Student: The target is a bacterial DUF1801 domain-containing protein, with this sequence: MDIFAKVTKREAVLWGSSIIGYGRYCYQTADKKTHQFMRTGFSPRKQNLALYIMVGFNEFEEQLQQLGKYKTGKSCLYINKLSDVDQHVLSKLIQQSFDEMARRYPIDV

The starting minibinder, 63 residues long, is: GPPEDPQEVFDAKMKKAEEVAEEMKEENPDVSEEEIENVVNKITDEAVDLHMDRVDKLFEENQ

The predicted pose of the binder on its target:
Amino acid sequence: MDIFAKVTKREAVLWGSSIIGYGRYCYQTADKKTHQFMRTGFSPRKQNLALYIMVGFNEFEEQLQQLGKYKTGKSCLYINKLSDVDQHVLSKLIQQSFDEMARRYPIDV
Amino acid sequence: GPPEDPQEVFDAKMKKAEEVAEEMKEENPDVSEEEIENVVNKITDEAVDLHMDRVDKLFEENQ
């Protein structure tokens, strides 16, 4: 699945044992330690794909209406197969969420 | 108490997923890979959700 690589122009990084993440943002905890996490990513599964849209879906209601067949959790987008969705709409959603993460959470802390 | 640090929350949930997978195999060696994957996937998604909830709280508290 290279749509994330093409849209984000980042290298894939494994988070935990099963999450393929792209990009980074930084945050600082109360003890002043700096941490990083992915801006977006996915988890490939036998039955579907879980896509992690970290900013949530509030700003993407129009894109979701045009996307096709999917399910959502809190920050997760579940797609049974890529043919169920408009891949141009999906690419734009991923790109916009990726960019929004950088606006909300600074890359450098 | 439960971890409050976003990184600790994520790491604890990912470790929990590994532990649950092993416990399911020990309790029932015939358990299907699909059943294990479904439980592990649910915990994995919760880990991401909880991580972001804690990060958002940190940014709200620091504003």

Where does it sit?

Tutor: Its two helices lie against the target's strands and neighboring loops, around aromatic Y27, F37 and Y52 and basic R45, K46 and K74. All structures and effects on binding here are computed estimates, not measurements. Each variant mutates the best binder so far, the incumbent.

Student: What does H to K at position 51 do?

Tutor: Predicted affinity is about the same, so the incumbent stays. On helix 2, lysine keeps histidine's packing against target Y27 and F37, and losing the hydrogen bond to Y27 seems tolerable.

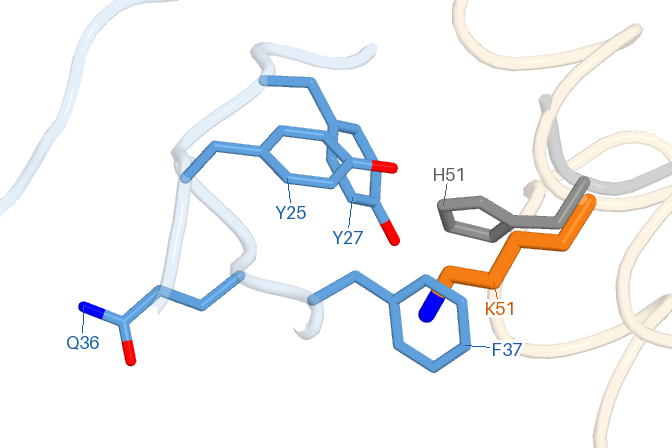
H to K at position 51 near Y27 and F37, with the old side chain gray, the new orange and target residues blue. In every panel, a dashed line is a polar contact in that particular model; a bond that most other predictions lack is treated as absent in the text.

Student: And M to S at position 52 with D to E at 53?

Tutor: The modelled interaction hardly changes, and neither is kept. Serine trades packing on target Y25, M54, M101 and Y105 for hydrogen bonds to S75 and the M54 backbone, perhaps compensating. Glutamate loses the salt bridge to target K74.

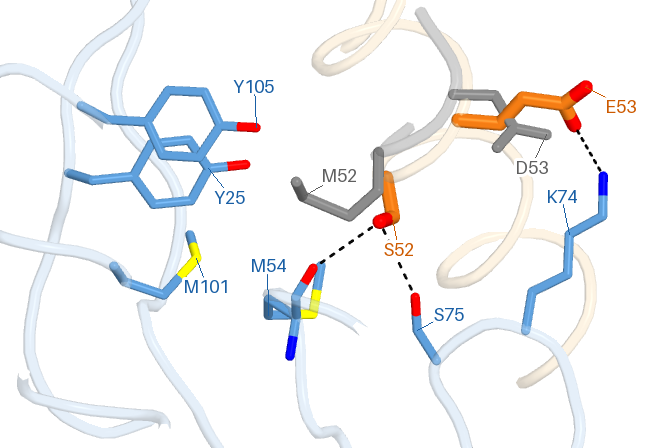
M to S at position 52 and D to E at 53, near M54, K74 and S75.

Student: Q to N at position 7 with D to F at 11?

Tutor: This pair is predicted to improve binding and enters the incumbent. On helix 1, asparagine keeps the backbone hydrogen bond to target Y27 and adds packing and hydrogen bonding there, also bonding to the Q36 backbone. Phenylalanine covers target W15 and G16, where aspartate made no lasting contact. Either could be responsible.

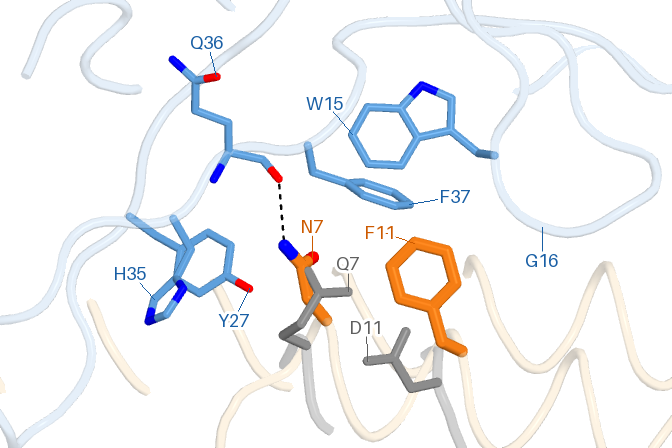
Q to N at position 7 and D to F at 11, near W15, G16, Y27 and Q36.

Student: V to L at position 48?

Tutor: Predicted affinity is lower, so valine stays. Leucine keeps target Y52 but leaves M54 for I19 and F37. Binder F10 and M14 lose contacts, suggesting the longer side chain disturbs helix 1.

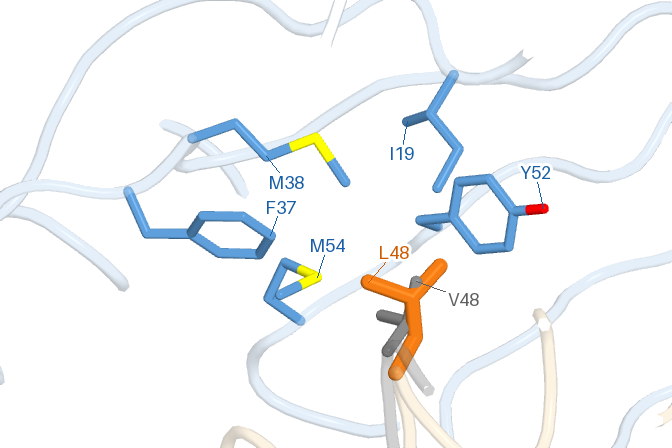
V to L at position 48, near I19, F37, Y52 and M54.

Student: F to R at position 10, D to Y at 45, D to M at 49 and L to E at 58?

Tutor: This variant is expected to be a much weaker binder and is dropped. It has no reliable placement, so new contacts are unknown. Charges replace hydrophobic residues facing target I19, F37 and Y27, and the salt bridge to target R45 is forfeited; any of this could contribute.

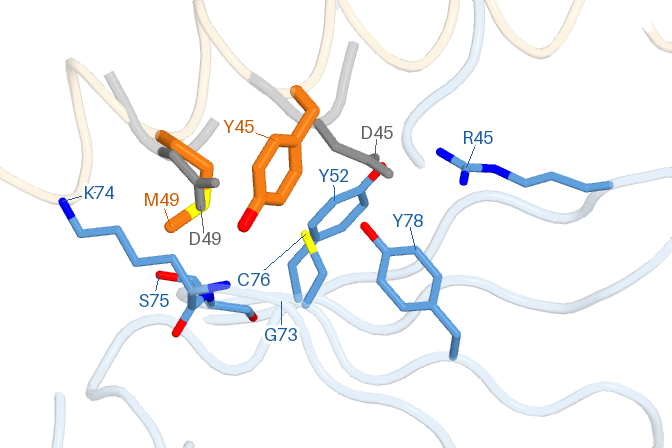
D to Y at position 45 and D to M at 49, overlaid on the incumbent's pose near R45, K74 and Y78.

Student: P to L at position 6, F to K at 10, E to H at 34 and H to W at 51?

Tutor: The modelled interaction gets far weaker, with no dependable pose, and the incumbent stands. Binder F10 and H51 both rest on target F37, where a charge or a bulkier ring may fit poorly.

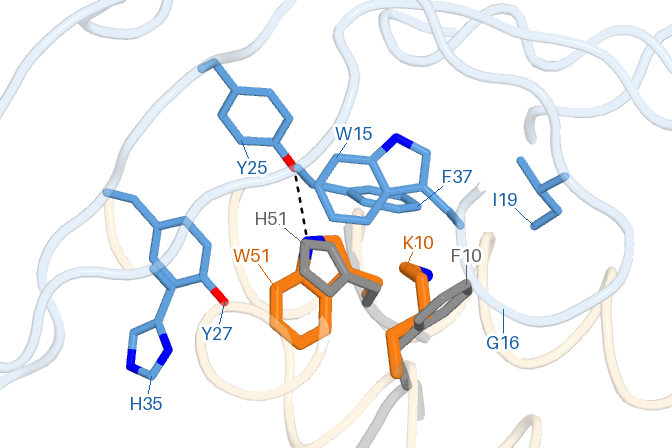
H to W at position 51 and F to K at 10, near I19 and F37.

Student: N to Q at position 62?

Tutor: It is computed to be favorable and carries forward. Both amides, at the end of helix 2, hydrogen-bond to the backbone of target Q28. Binder E34 gains packing on target Q47, but the contacts offer no clear explanation.

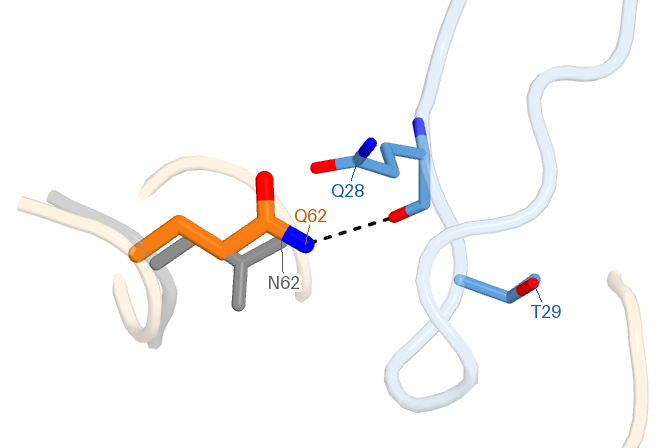
N to Q at position 62, near Q28 and T29.

Student: V to L at position 48 in this background?

Tutor: Again the modelled interaction gets weaker, and valine remains. Leucine abandons target M38 and M54 for I19 and F37, which binder F10 already covers.

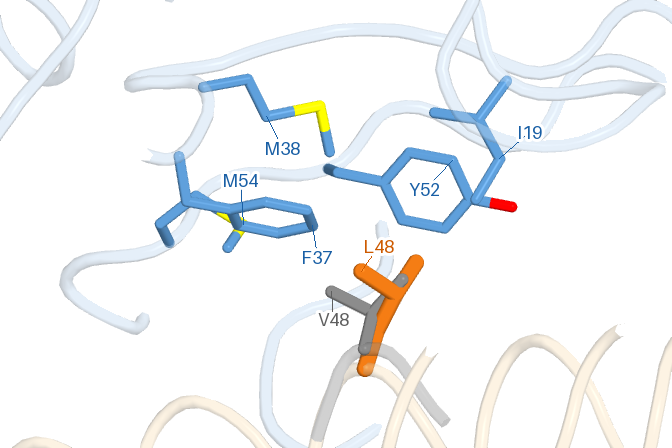
V to L at position 48, near I19, F37, M38 and M54.

Student: D to K at position 5, I to V at 36, T to I at 44 and D to F at 49?

Tutor: Predicted affinity is far lower, so none is kept. In the binder's opening loop, lysine loses hydrogen bonds to target Y27 and H35, pairing with D31 but approaching positive K33. Phenylalanine forfeits a hydrogen bond to target S75. Position 44 still touches target I19, and 36 stays off the interface. No single cause is isolated.

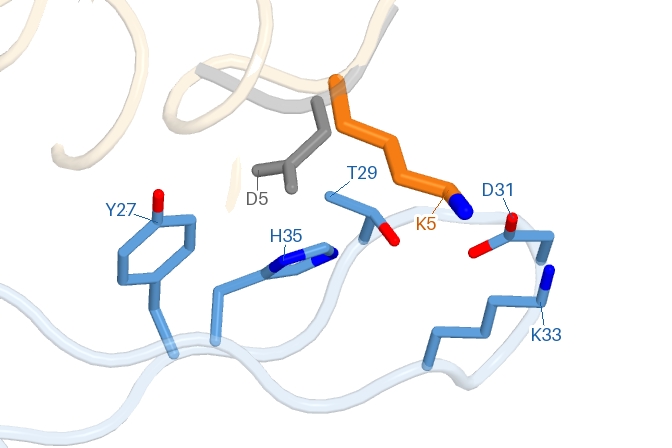
D to K at position 5, near Y27, D31, K33 and H35.

Student: P to L at position 6, F to M at 10, H to V at 51 and D to E at 53?

Tutor: These are predicted to impair binding severely and are discarded. The pose is uncertain, but removing both binder rings that meet target F37 may cost a close fit.

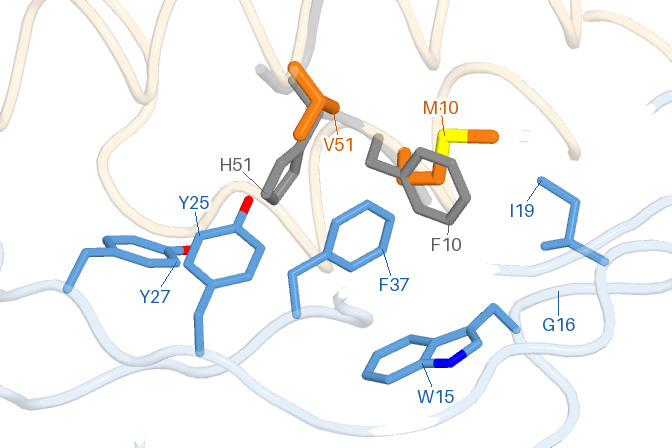
F to M at position 10 and H to V at 51, near I19 and F37.

Student: F to N at position 59?

Tutor: Expect a weaker binder; phenylalanine stays. Its ring, late in helix 2, lies against target Y27, Y105 and P106. Small, polar asparagine only grazes Y105, presumably leaving that hydrophobic patch exposed.

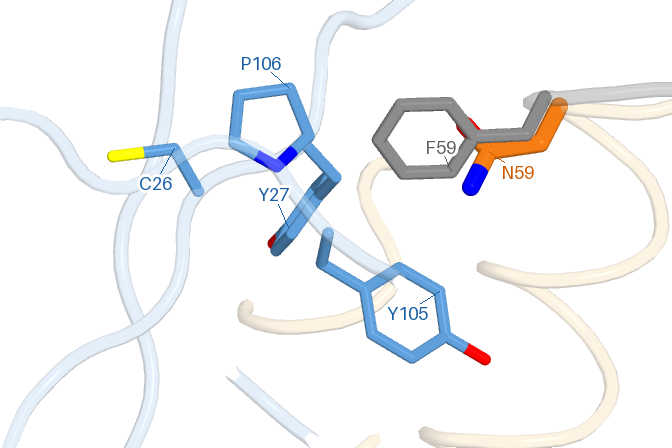
F to N at position 59, near Y27, Y105 and P106.

Student: H to Y at position 51?

Tutor: This is computed to be highly unfavorable, so histidine stays. Tyrosine keeps target F37, adds Y27 and M54, and hydrogen-bonds to Y25. However, binder M52 loses Y25, and M14 and E18 lose contacts too. A larger rigid ring may displace neighbors in a way flexible lysine avoids.

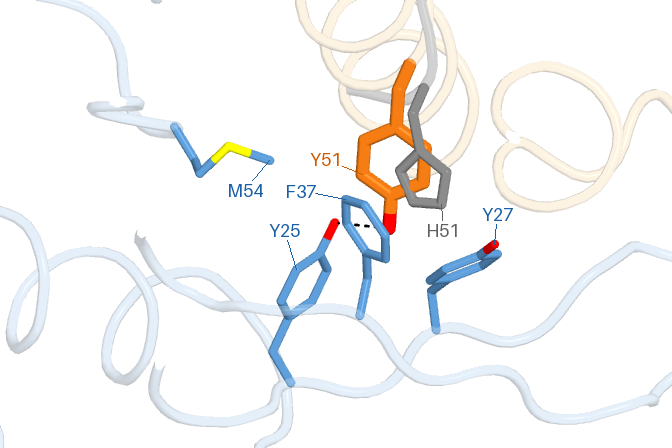
H to Y at position 51, near Y25, Y27, F37 and M54.

Student: D to E at position 5, F to Q at 11, M to F at 14 and N to D at 41?

Tutor: The modelled interaction gets much weaker, leaving the incumbent unchanged. Binder F14 reaches target W15 and D41 forms a salt bridge with target R45, but Q11 loses contact. Positions 5, 6 and 7 lose contacts with target Y27, suggesting that end shifts.

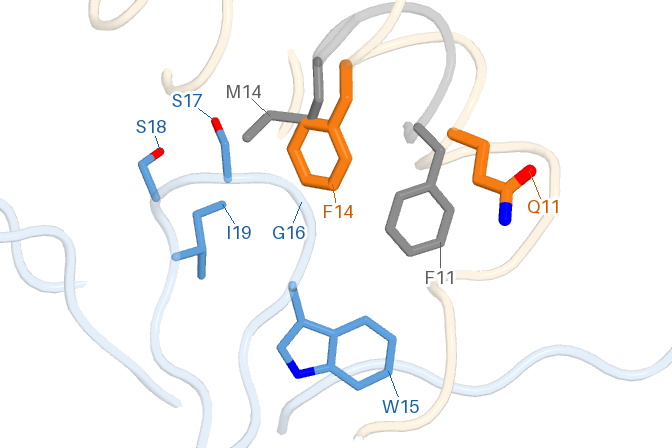
M to F at position 14 and F to Q at 11, near W15, G16 and I19.

Student: N to S at position 7, E to Y at 18, E to R at 33 and Q to M at 62?

Tutor: Predicted affinity is much lower, and all are dropped. Serine retains only the backbone hydrogen bond to target Y27. Hydrogen bonds to target S17 and Q28 vanish, and arginine puts positive charge beside target K46. These costs may add up.

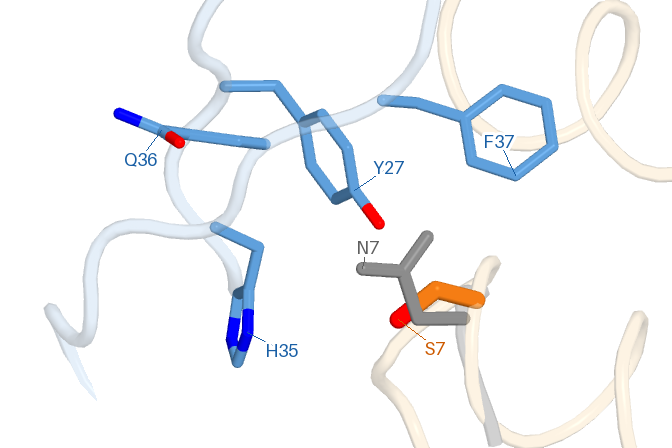
N to S at position 7, near Y27 and Q36.

Student: N to L at position 38?

Tutor: Predicted binding is essentially unchanged, and the incumbent stays. Asparagine only brushes target Q47 and leucine makes no lasting contact, so this spot seems peripheral.

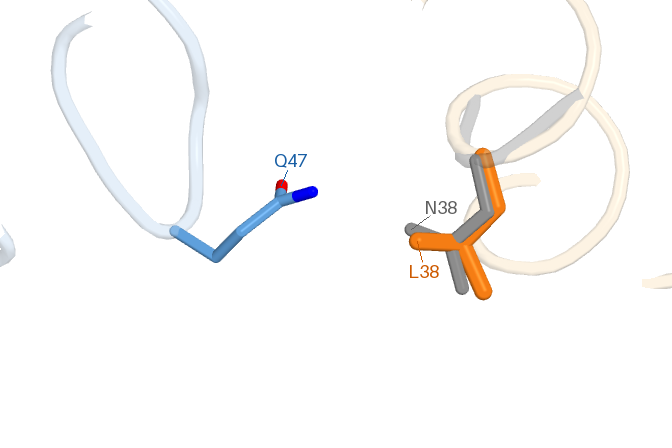
N to L at position 38, near Q47.

Student: F to L at position 11, V to I at 55, F to Q at 59 and Q to E at 62?

Tutor: A far weaker binder is expected, so none survives. Isoleucine adds target Y105, but leucine loses W15, glutamine loses Y27 and P106, and glutamate cannot donate a hydrogen bond to the Q28 backbone. The lost aromatic packing plausibly contributes.

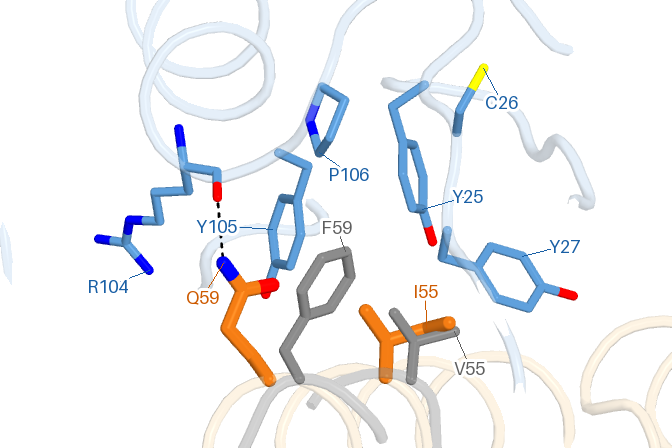
V to I at position 55 and F to Q at 59, near Y27, Y105 and P106.

Student: E to K at position 26, K to E at 42, V to L at 48 and D to S at 49?

Tutor: Together they are predicted to improve binding, and all are kept. Leucine now packs on target Y52, M54 and S75 rather than turning toward I19 and F37. Serine still touches target K74 but loses the hydrogen bond to S75, perhaps making room. Binder E42 grazes target Y78, and K26 makes no lasting contact. No mutation earns the credit alone.

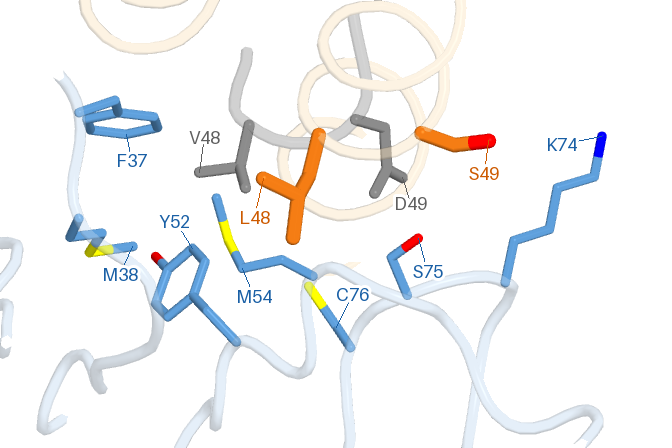
V to L at position 48 and D to S at 49, near Y52, M54, K74 and S75.

Student: Which design is best overall?

Tutor: That last variant, expected to be a much stronger binder than the start, with a confidently modelled interface: GPPEDPNEVFFAKMKKAEEVAEEMKKENPDVSEEEIENVVNEITDEALSLHMDRVDKLFEEQQ

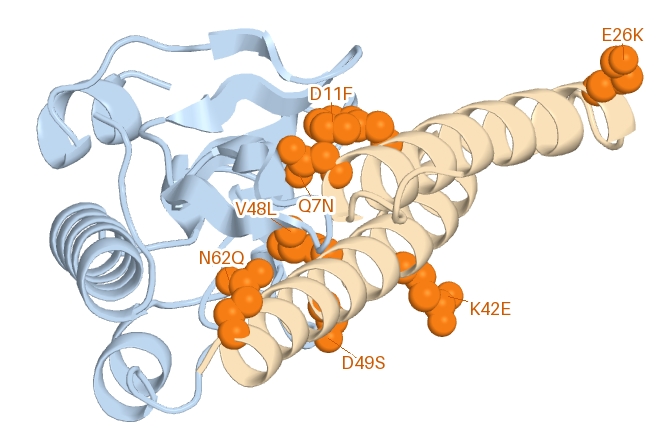
The final complex, with the target pale blue, the binder pale orange and side chains differing from the start as orange spheres.

Student: So what does this target want?

Tutor: The predictions favor hydrophobic cover for its aromatic surface. The clearest case is binder F59 on target Y27, Y105 and P106. Binder F10 and F11 cover target W15, I19 and F37, though their support comes from combined mutations. Position 51 takes histidine or lysine, while leucine at 48 is favored only with accompanying changes.

Around that core, the favored design has polar partners: binder D5 and N7 for target Y27, Q62 for the Q28 backbone, and acidic E37 and D45 beside the basic loops. Positions 38, 52 and 53 appear more tolerant.

The predictions argue against tyrosine at 51, asparagine at 59 and leucine alone at 48 and, less certainly, against replacing F10 or placing positive charge near target K33 and K46.